How does a small protein grip a surface that is partly oily and partly polar? The target, a DUF2384 domain-containing protein from Rhodocytophaga, offers a mostly helical site where leucines, isoleucines and valines lie among glutamines, a histidine and charged residues. A binder has to cover the hydrocarbon without cutting polar groups off from water or another partner.

Target sequence: MLYNSVIDMLGAQVGIQKKALYHLAEQMSFSLKDVTTFLSLTIPVSADEELLDYSTSERVIKTAELYQKGFEVFGEQKFKLWMNTPSKALGGKKPIQLLNTTKGVEYVLDEVIRIEHGIFA

Starting binder, an 89-residue minibinder: SERRKRRVRRRLERIVRRLVRVIREGGPEEEIERLFDEIVEILYGERDERFQRRLLRMMFRIVREELSPGQQLYFKSQFLYHIVLYLLR

Here is the predicted structure of the unmutated complex.
Amino acid sequence: MLYNSVIDMLGAQVGIQKKALYHLAEQMSFSLKDVTTFLSLTIPVSADEELLDYSTSERVIKTAELYQKGFEVFGEQKFKLWMNTPSKALGGKKPIQLLNTTKGVEYVLDEVIRIEHGIFA
Amino acid sequence: SERRKRRVRRRLERIVRRLVRVIREGGPEEEIERLFDEIVEILYGERDERFQRRLLRMMFRIVREELSPGQQLYFKSQFLYHIVLYLLR
């Protein structure tokens, strides 16, 4: 993934603009409030151009990666349904419930990639 | 092919050098945004991870050499933001 290569090469931990959350919410088809709940974020009342902290930024970016890959593998409607359907591969949890930590986001993305490989294997 | 990769590398280098120049000169913001979008698109177009990392190393070398520390932070933050825009388009 490009983001992983980028963070290896950055000289410091760098945040993204708060307004990135509006783009993510639009793609997920949820309100900003719902996205912050799913991702377990504390969002400051700052200007939209102000930067999110690194931990929040990383989770936002990795969730964007998850949705881009999920849309590629499943198609948009089926991926959104899959995100809200309990999965045995994920310990019986809905994928959307796992977005509250960066490790959870990575865990869901790994499952999407495994499904992709099974489709093309 | 190696010839295609050399063409991609030269193109990206040209765009990056133009972007750092526009940043040093203070704009215009619309050109900065367009150049970031083009850079991200080129990088996501590369499936060869070793080549992609070589392109990233070249880009950040130019950024380090040509921009002040404050401008480098701006570049890095905007680059990550444009990655998000690309992923969610």

The binder meets the site mainly through its third and fourth helices. Every substitution below is in the binder, and each mutant is built on the running best and compared with it. All structures and effects on binding come from computation, not measurement.

What happens when S77->P and L87->E are made together in helix 4? S77 hydrogen bonds to the backbone of target G15, while L87 rests against target A64, E65 and Q68.

The pair is expected to reduce affinity sharply, and no reliable bound structure emerges. Proline may disturb the helix, and glutamate may be repelled by target E65, but this mutant cannot separate the two effects.

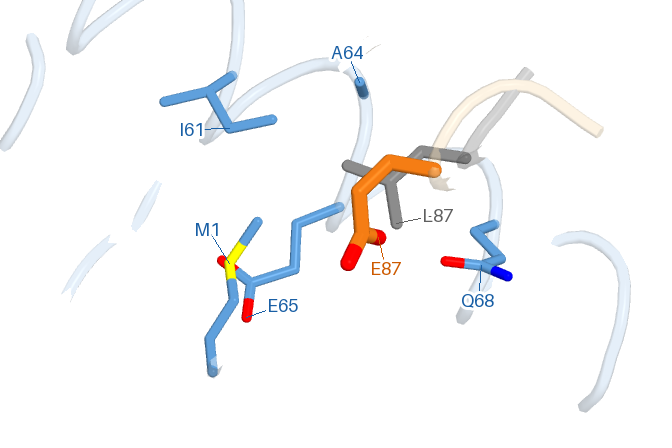
L87->E beside target M1, I61, A64, E65 and Q68, with the old side chain gray, the new one orange and the target's residues blue. Each close-up shows one of several predicted models, with close polar atoms joined by dashes; the text follows the consensus of the predictions, so the two can differ.

How does the end of helix 4 respond to L85->N with L88->I? L85 touches target H23, and L88 lies against target H23, L24, Q27 and A64.

Affinity is expected to fall, and the binder's placement becomes uncertain. Asparagine is less oily than leucine and less suited to a helix, while isoleucine branches closer to the backbone. Either change could be responsible.

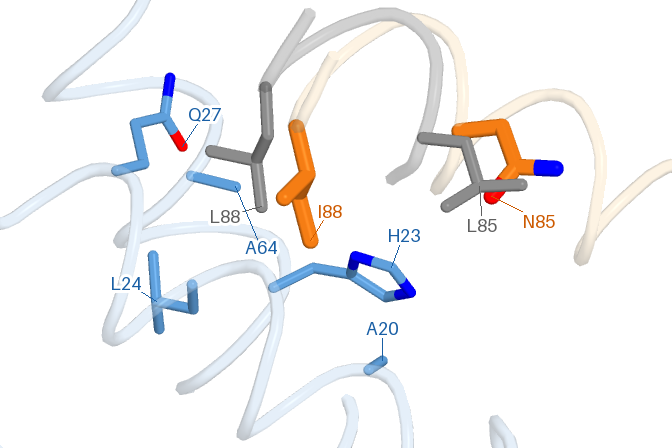
L88->I and L85->N with target A20, H23, L24, Q27 and A64.

What does removing a charge through K76->M do? This helix 4 lysine lies along the hydrophobic L10 and V14 of the target.

The expected affinity stays about the same, so the starting design is kept. Methionine touches the same residues, although binder S77 loses its hydrogen bond to target G15. The lysine's carbon stem, more than its charge, probably provides the contact.

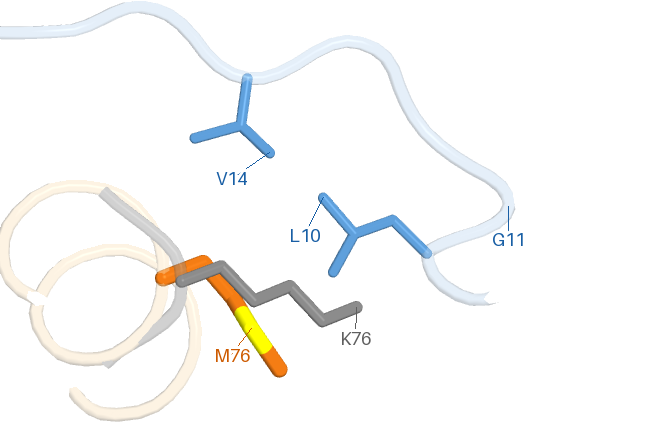
K76->M near target L10, G11 and V14.

What difference does the hydroxyl added by F79->Y make? The original phenylalanine, in helix 4, sits against target V6.

This substitution is expected to reduce affinity, and the complex cannot be modelled with confidence. The hydroxyl may lack room or a polar partner, either at the interface or within the binder itself.

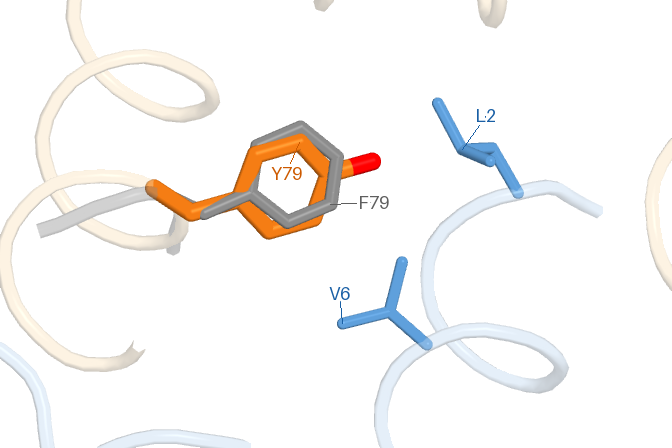
F79->Y next to target L2 and V6.

What follows from enlarging a side chain with V84->F? The valine, also in helix 4, touches only target I61.

The mutant is expected to enhance affinity and becomes the running best. Phenylalanine reaches target I16, A20, H23, L24, V60, I61 and A64. Nearby contacts shift, with binder L88 leaving target L24 and binder L87 leaving target Q68. The ring appears to fill a largely hydrophobic pocket that valine only begins to occupy.

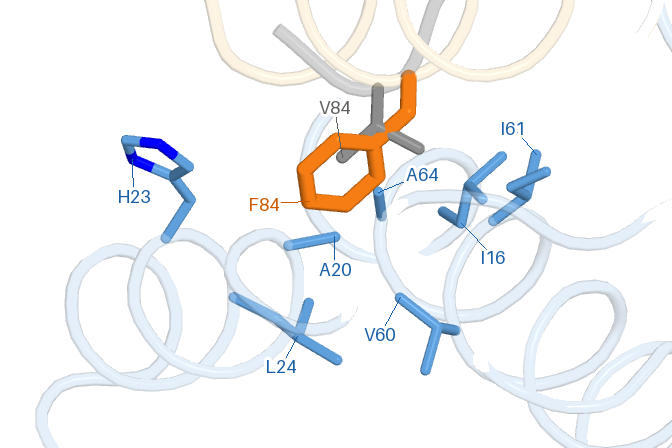
V84->F among target I16, A20, H23, L24, V60, I61 and A64.

With F84 in place, how do R53->L and L73->P fare together? R53, in helix 3, touches target S5 and M9 and forms a salt bridge with target D8. L73, in helix 4, only grazes target A12 and V14.

Little change in affinity is expected, and neither substitution is kept. L53 retains the contact with target M9, P73 makes no lasting contact, and binder Q78 gains a hydrogen bond to target Q17. The salt bridge seems dispensable here, perhaps because water competes for both charges.

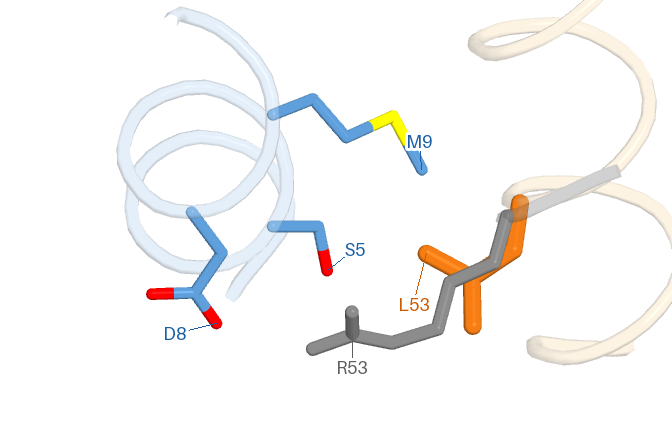
R53->L with target S5, D8 and M9.

How does a branched side chain compare with a ring in F84->L? The phenylalanine spans the target pocket from I16, A20 and H23 across to V60, I61 and A64.

Leucine is expected to reduce affinity. It still touches target I16, A20 and I61, but no longer H23, L24, V60 or A64. Since both side chains are hydrophobic, the likely difference is how fully they occupy the space.

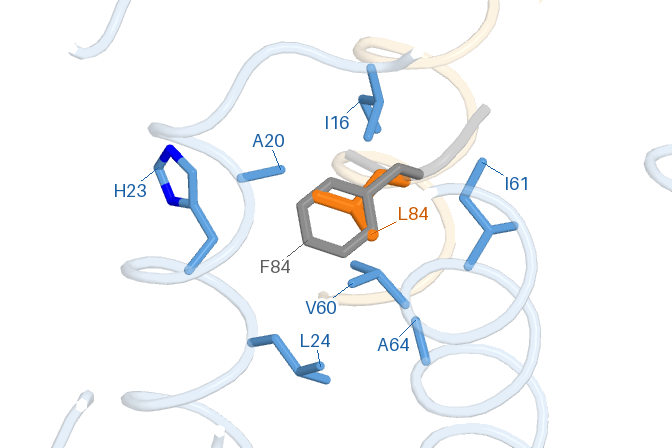
F84->L amid target I16, A20, H23, L24, V60, I61 and A64.

What comes of pairing L73->V with Y81->F? L73 is at the fringe of the site. Y81, in helix 4, covers target I16, Q17, K19 and A20 and hydrogen bonds to target H23.

Affinity is expected to hold roughly steady, leaving the running best in place. V73 has no persistent partner, and F81 lies against target Q17, K19, A20 and H23. Binder K76 and S77 also lose hydrogen bonds to the target's backbone. At position 81, the ring seems to matter more than the hydroxyl.

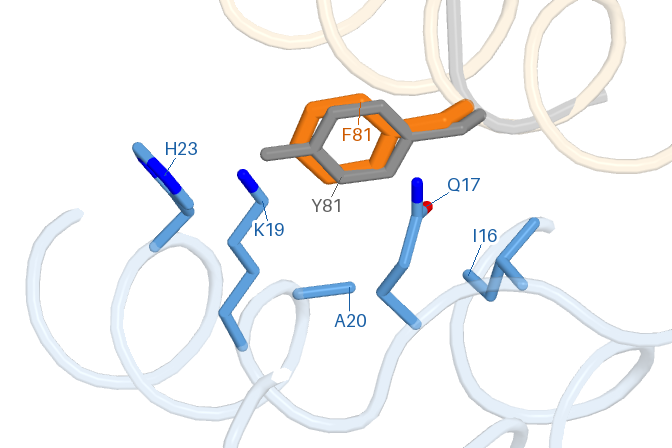
Y81->F beside target I16, Q17, K19, A20 and H23.

What if F84->L is accompanied by L88->N? F84 occupies the target's hydrophobic pocket, and L88 now touches target H23 and Q27.

The expected result is reduced affinity. L84 reaches only target I16, A20 and H23, and N88 keeps just H23. Leucine at 84 is already unfavorable alone, so this mutant says little about asparagine at 88.

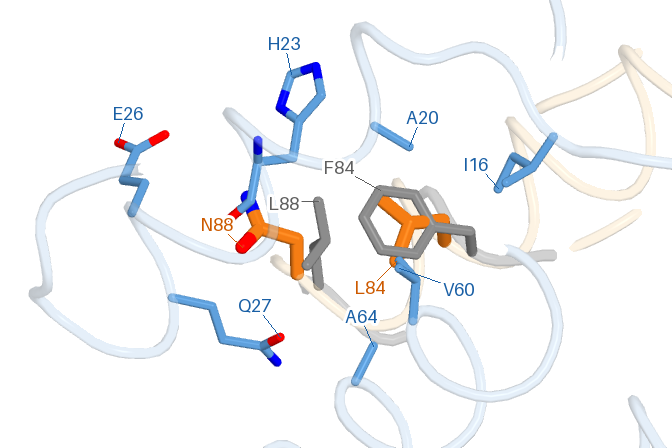
F84->L and L88->N with target I16, A20, H23, E26, Q27, V60 and A64.

Over in helix 3, what is the effect of Q52->M? The glutamine leans on target L2.

This one is expected to leave affinity essentially unchanged and is not carried forward. Methionine keeps that contact and adds target S5. An extra contact need not bring a gain, perhaps because this one lies at the edge of the site.

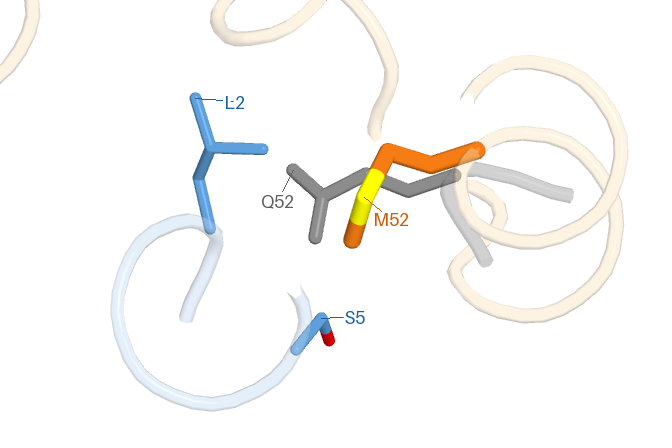
Q52->M near target L2 and S5.

Where do R53->M and L87->S lead? R53 touches target S5 and M9 and pairs with target D8, while L87 lies on target A64 and E65.

Together they are expected to reduce affinity. M53 keeps the packing but loses the salt bridge. S87 stays by target A64 and E65, and its backbone hydrogen bonds to target Q27. Because an earlier mutant tolerates losing the salt bridge, the smaller side chain at 87 is the likelier cause, though it is not tested alone.

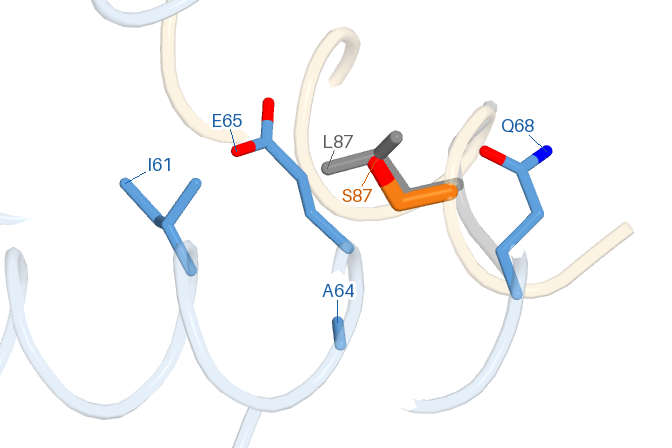
L87->S with target I61, A64, E65 and Q68.

How does the interface take L56->Y with F84->D? L56, in helix 3, nestles among target L2, S5, V6 and M9, and F84 sits in the pocket lined by target L24, V60 and I61.

A large loss of affinity is expected, with no dependable model of the complex. Burying aspartate among hydrocarbons would strip water from its charge, and tyrosine may crowd the space around position 56. Their separate costs are unknown.

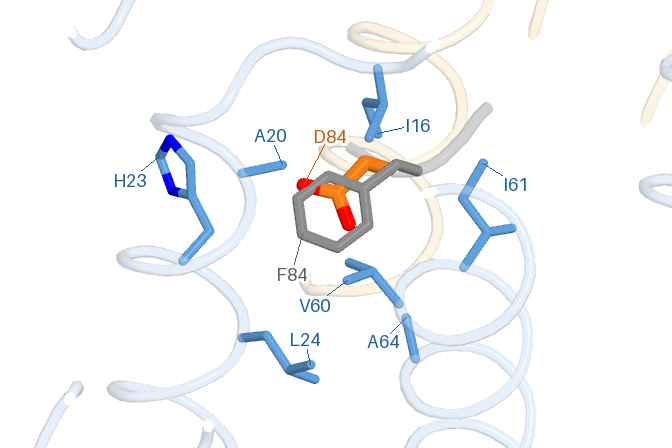
F84->D among target I16, A20, H23, L24, V60, I61 and A64.

What does L87->E do by itself? The leucine it replaces rests on target A64 and E65.

On its own, it is expected to reduce affinity. Glutamate touches target M1 and E65 but leaves A64. It probably loses useful hydrophobic packing while bringing a negative charge close to another.

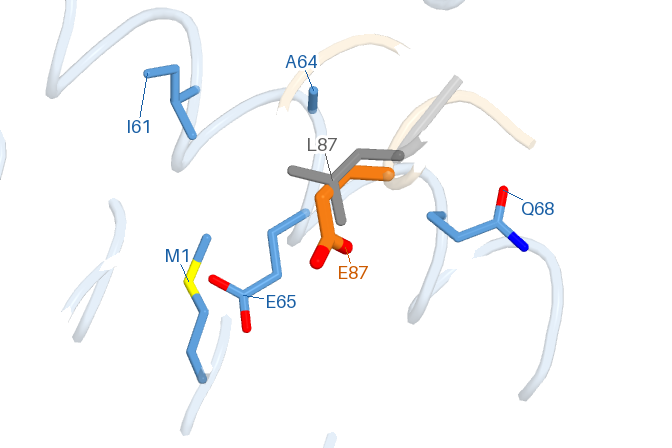
L87->E near target M1, I61, A64, E65 and Q68.

What results from F84->Q together with R89->K? F84 packs across the pocket between target A20 and I61, while R89, just beyond helix 4, brushes target Q68.

Affinity is expected to drop. Q84 hydrogen bonds to target H23 and the backbone of target A20, but gives up target I16, L24, V60 and I61. K89 finds no stable contact. The new hydrogen bonds probably cannot repay the lost packing, although the lysine may also contribute.

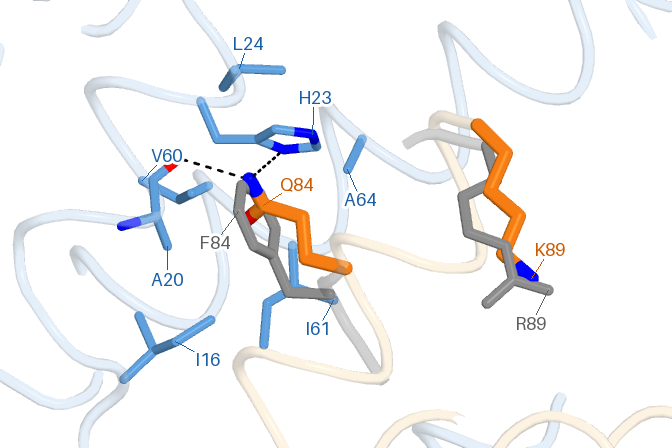
F84->Q and R89->K, shown with target I16, A20, H23, L24, V60, I61 and A64.

How do Y81->F and L87->A work as a pair? Y81 lies over target I16, Q17, K19 and A20 with a hydrogen bond to target H23, and L87 touches target A64 and E65.

This mutant is expected to have reduced affinity. F81 preserves the packing without the hydrogen bond. A87 stays near its predecessor's partners and adds a backbone hydrogen bond to target Q27. With Y81->F tolerated in an earlier pair, suspicion falls on alanine, which offers less surface than leucine.

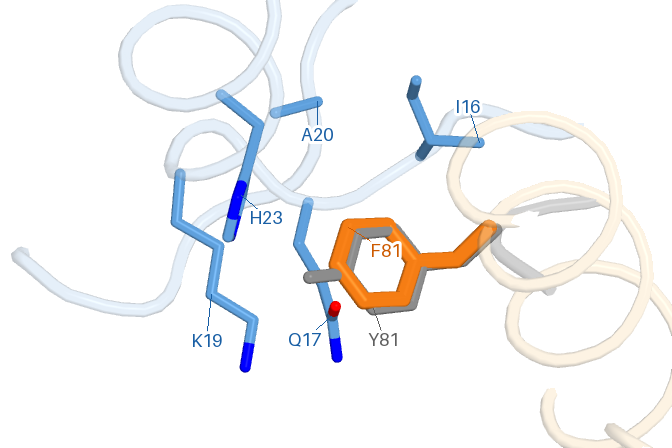
Y81->F alongside target I16, Q17, K19, A20 and H23.

What about K76->L combined with F84->Y? In the running best, K76 touches target L10 and V14 and hydrogen bonds to the backbone of target L10. F84 reaches into the pocket toward target L24 and V60.

The combination is expected to reduce affinity greatly, and it yields no trustworthy bound structure. Position 76 tolerates methionine, so a hydroxyl forced into the oily pocket is a plausible explanation. An effect of the branched leucine cannot be excluded.

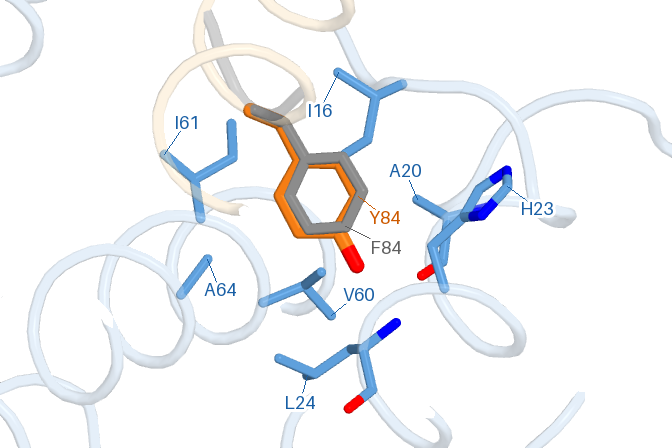
F84->Y, laid onto the earlier design's pose, with target I16, A20, H23, L24, V60, I61 and A64.

What happens with I83->Y and L88->I? Both are in helix 4, where I83 touches target L2 and V6, and L88 touches target H23 and Q27.

The pair is expected to enhance affinity greatly, and both substitutions enter the running best. Y83 packs against target L2, Y3, V6 and I61 and hydrogen bonds to target E65, while I88 keeps the leucine's partners. The gain comes even though binder L43 and L56 release target L2, and binder R57 releases target M9. Tyrosine is the likelier source, since its ring finds hydrophobic neighbors and its hydroxyl a carboxylate, but no mutant isolates it.

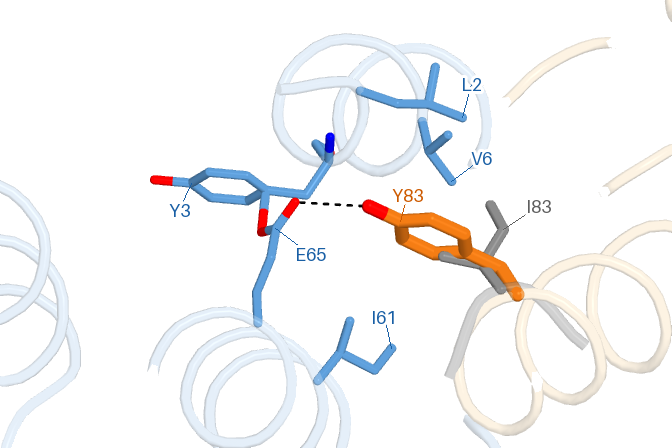
I83->Y with target L2, Y3, V6, I61 and E65.

How does this design respond to Y44->F with L87->Q? Y44, in helix 2, now hydrogen bonds to target Q68, and L87 packs against target A64 and E65.

Affinity is expected to fall steeply. F44 cannot make that hydrogen bond and instead touches target L2 and V6, while Q87 keeps only target E65. Both changes loosen contacts along the same target helix, which may explain the size of the loss, though the blame cannot be divided.

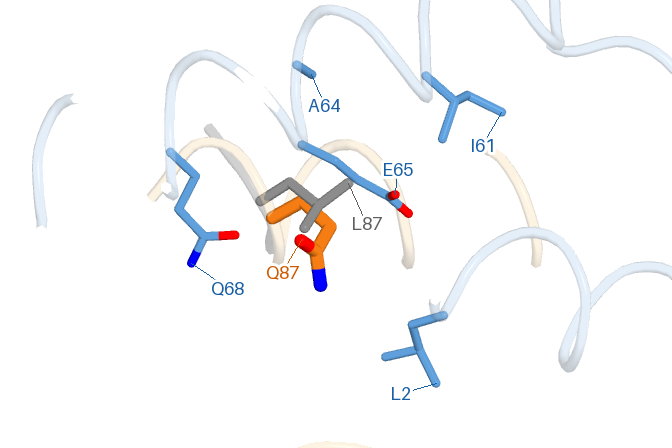
L87->Q near target L2, I61, A64, E65 and Q68.

What do K76->Y and I88->T bring? K76 lies against target L10 and V14, and I88 against target H23 and Q27.

They are expected to enhance affinity, and both are kept. Y76 covers the same residues as the lysine, and T88 touches only target Q27. Binder L56 and R57 recover their contacts with target L2 and M9, respectively, and binder F60 gains target V6, while binder L80 leaves target L10. A ring may cover the oily patch better, and threonine may suit its polar neighbor, but the contacts do not show which matters.

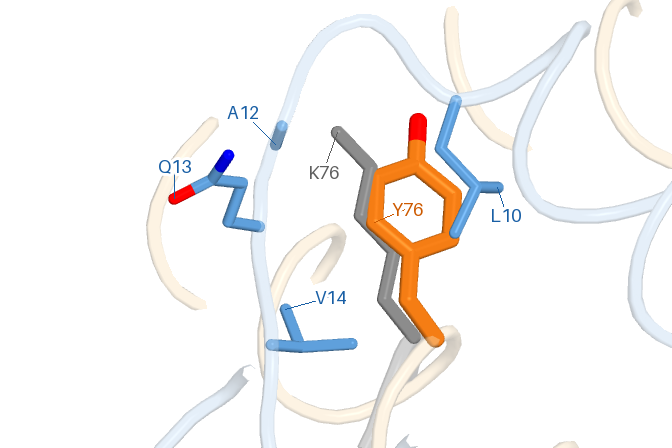
K76->Y beside target L10, A12, Q13 and V14.

That mutant is the best design overall. It differs from the start by K76->Y, I83->Y, V84->F and L88->T, has a confidently modelled interface, and is expected to bind much more tightly.

Final binder sequence: SERRKRRVRRRLERIVRRLVRVIREGGPEEEIERLFDEIVEILYGERDERFQRRLLRMMFRIVREELSPGQQLYFYSQFLYHYFLYLTR

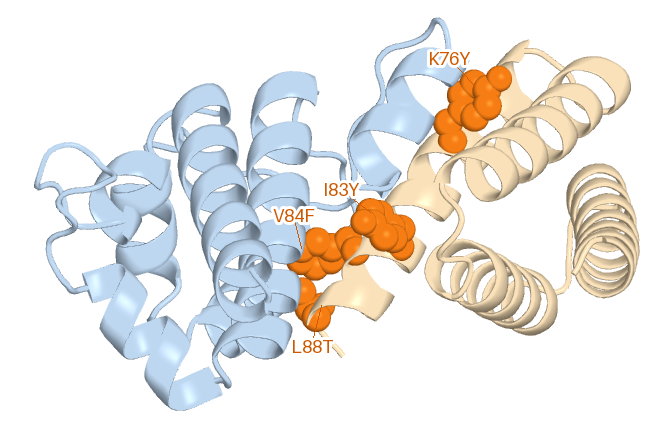
The whole final complex, with the target pale blue, the binder pale orange and the side chains that differ from the start as orange spheres.

So what does this target want from a binder? The predictions most clearly favor phenylalanine at binder position 84, filling the pocket formed by target I16, A20, H23, L24, V60, I61 and A64. Valine and leucine do less well, and every mutant with a polar or charged residue there fares worse. They also favor tyrosine at 83, where it can pack by target L2, Y3 and I61 while hydrogen bonding to target E65, although that evidence comes from a paired change.

Around these rings, the predictions favor keeping leucine at binder position 87 against target A64 and E65, phenylalanine at 79 against target V6, and an aromatic ring at 81. Binder L56, F60 and L80 cover the target's oily first helix in the best design, and binder Y44 supplies a hydrogen bond to target Q68 that seems worth preserving. Tyrosine at 76 and threonine at 88 are favored as a pair, while positions 52, 53 and 73 appear more forgiving.

The changes to avoid, by these predictions, are an acid or a small or polar side chain at 87, a hydroxyl on the ring at 79, and anything smaller or more polar than phenylalanine at 84. The favored pattern is to fill the target's hydrophobic spaces and place polar groups where they have a partner.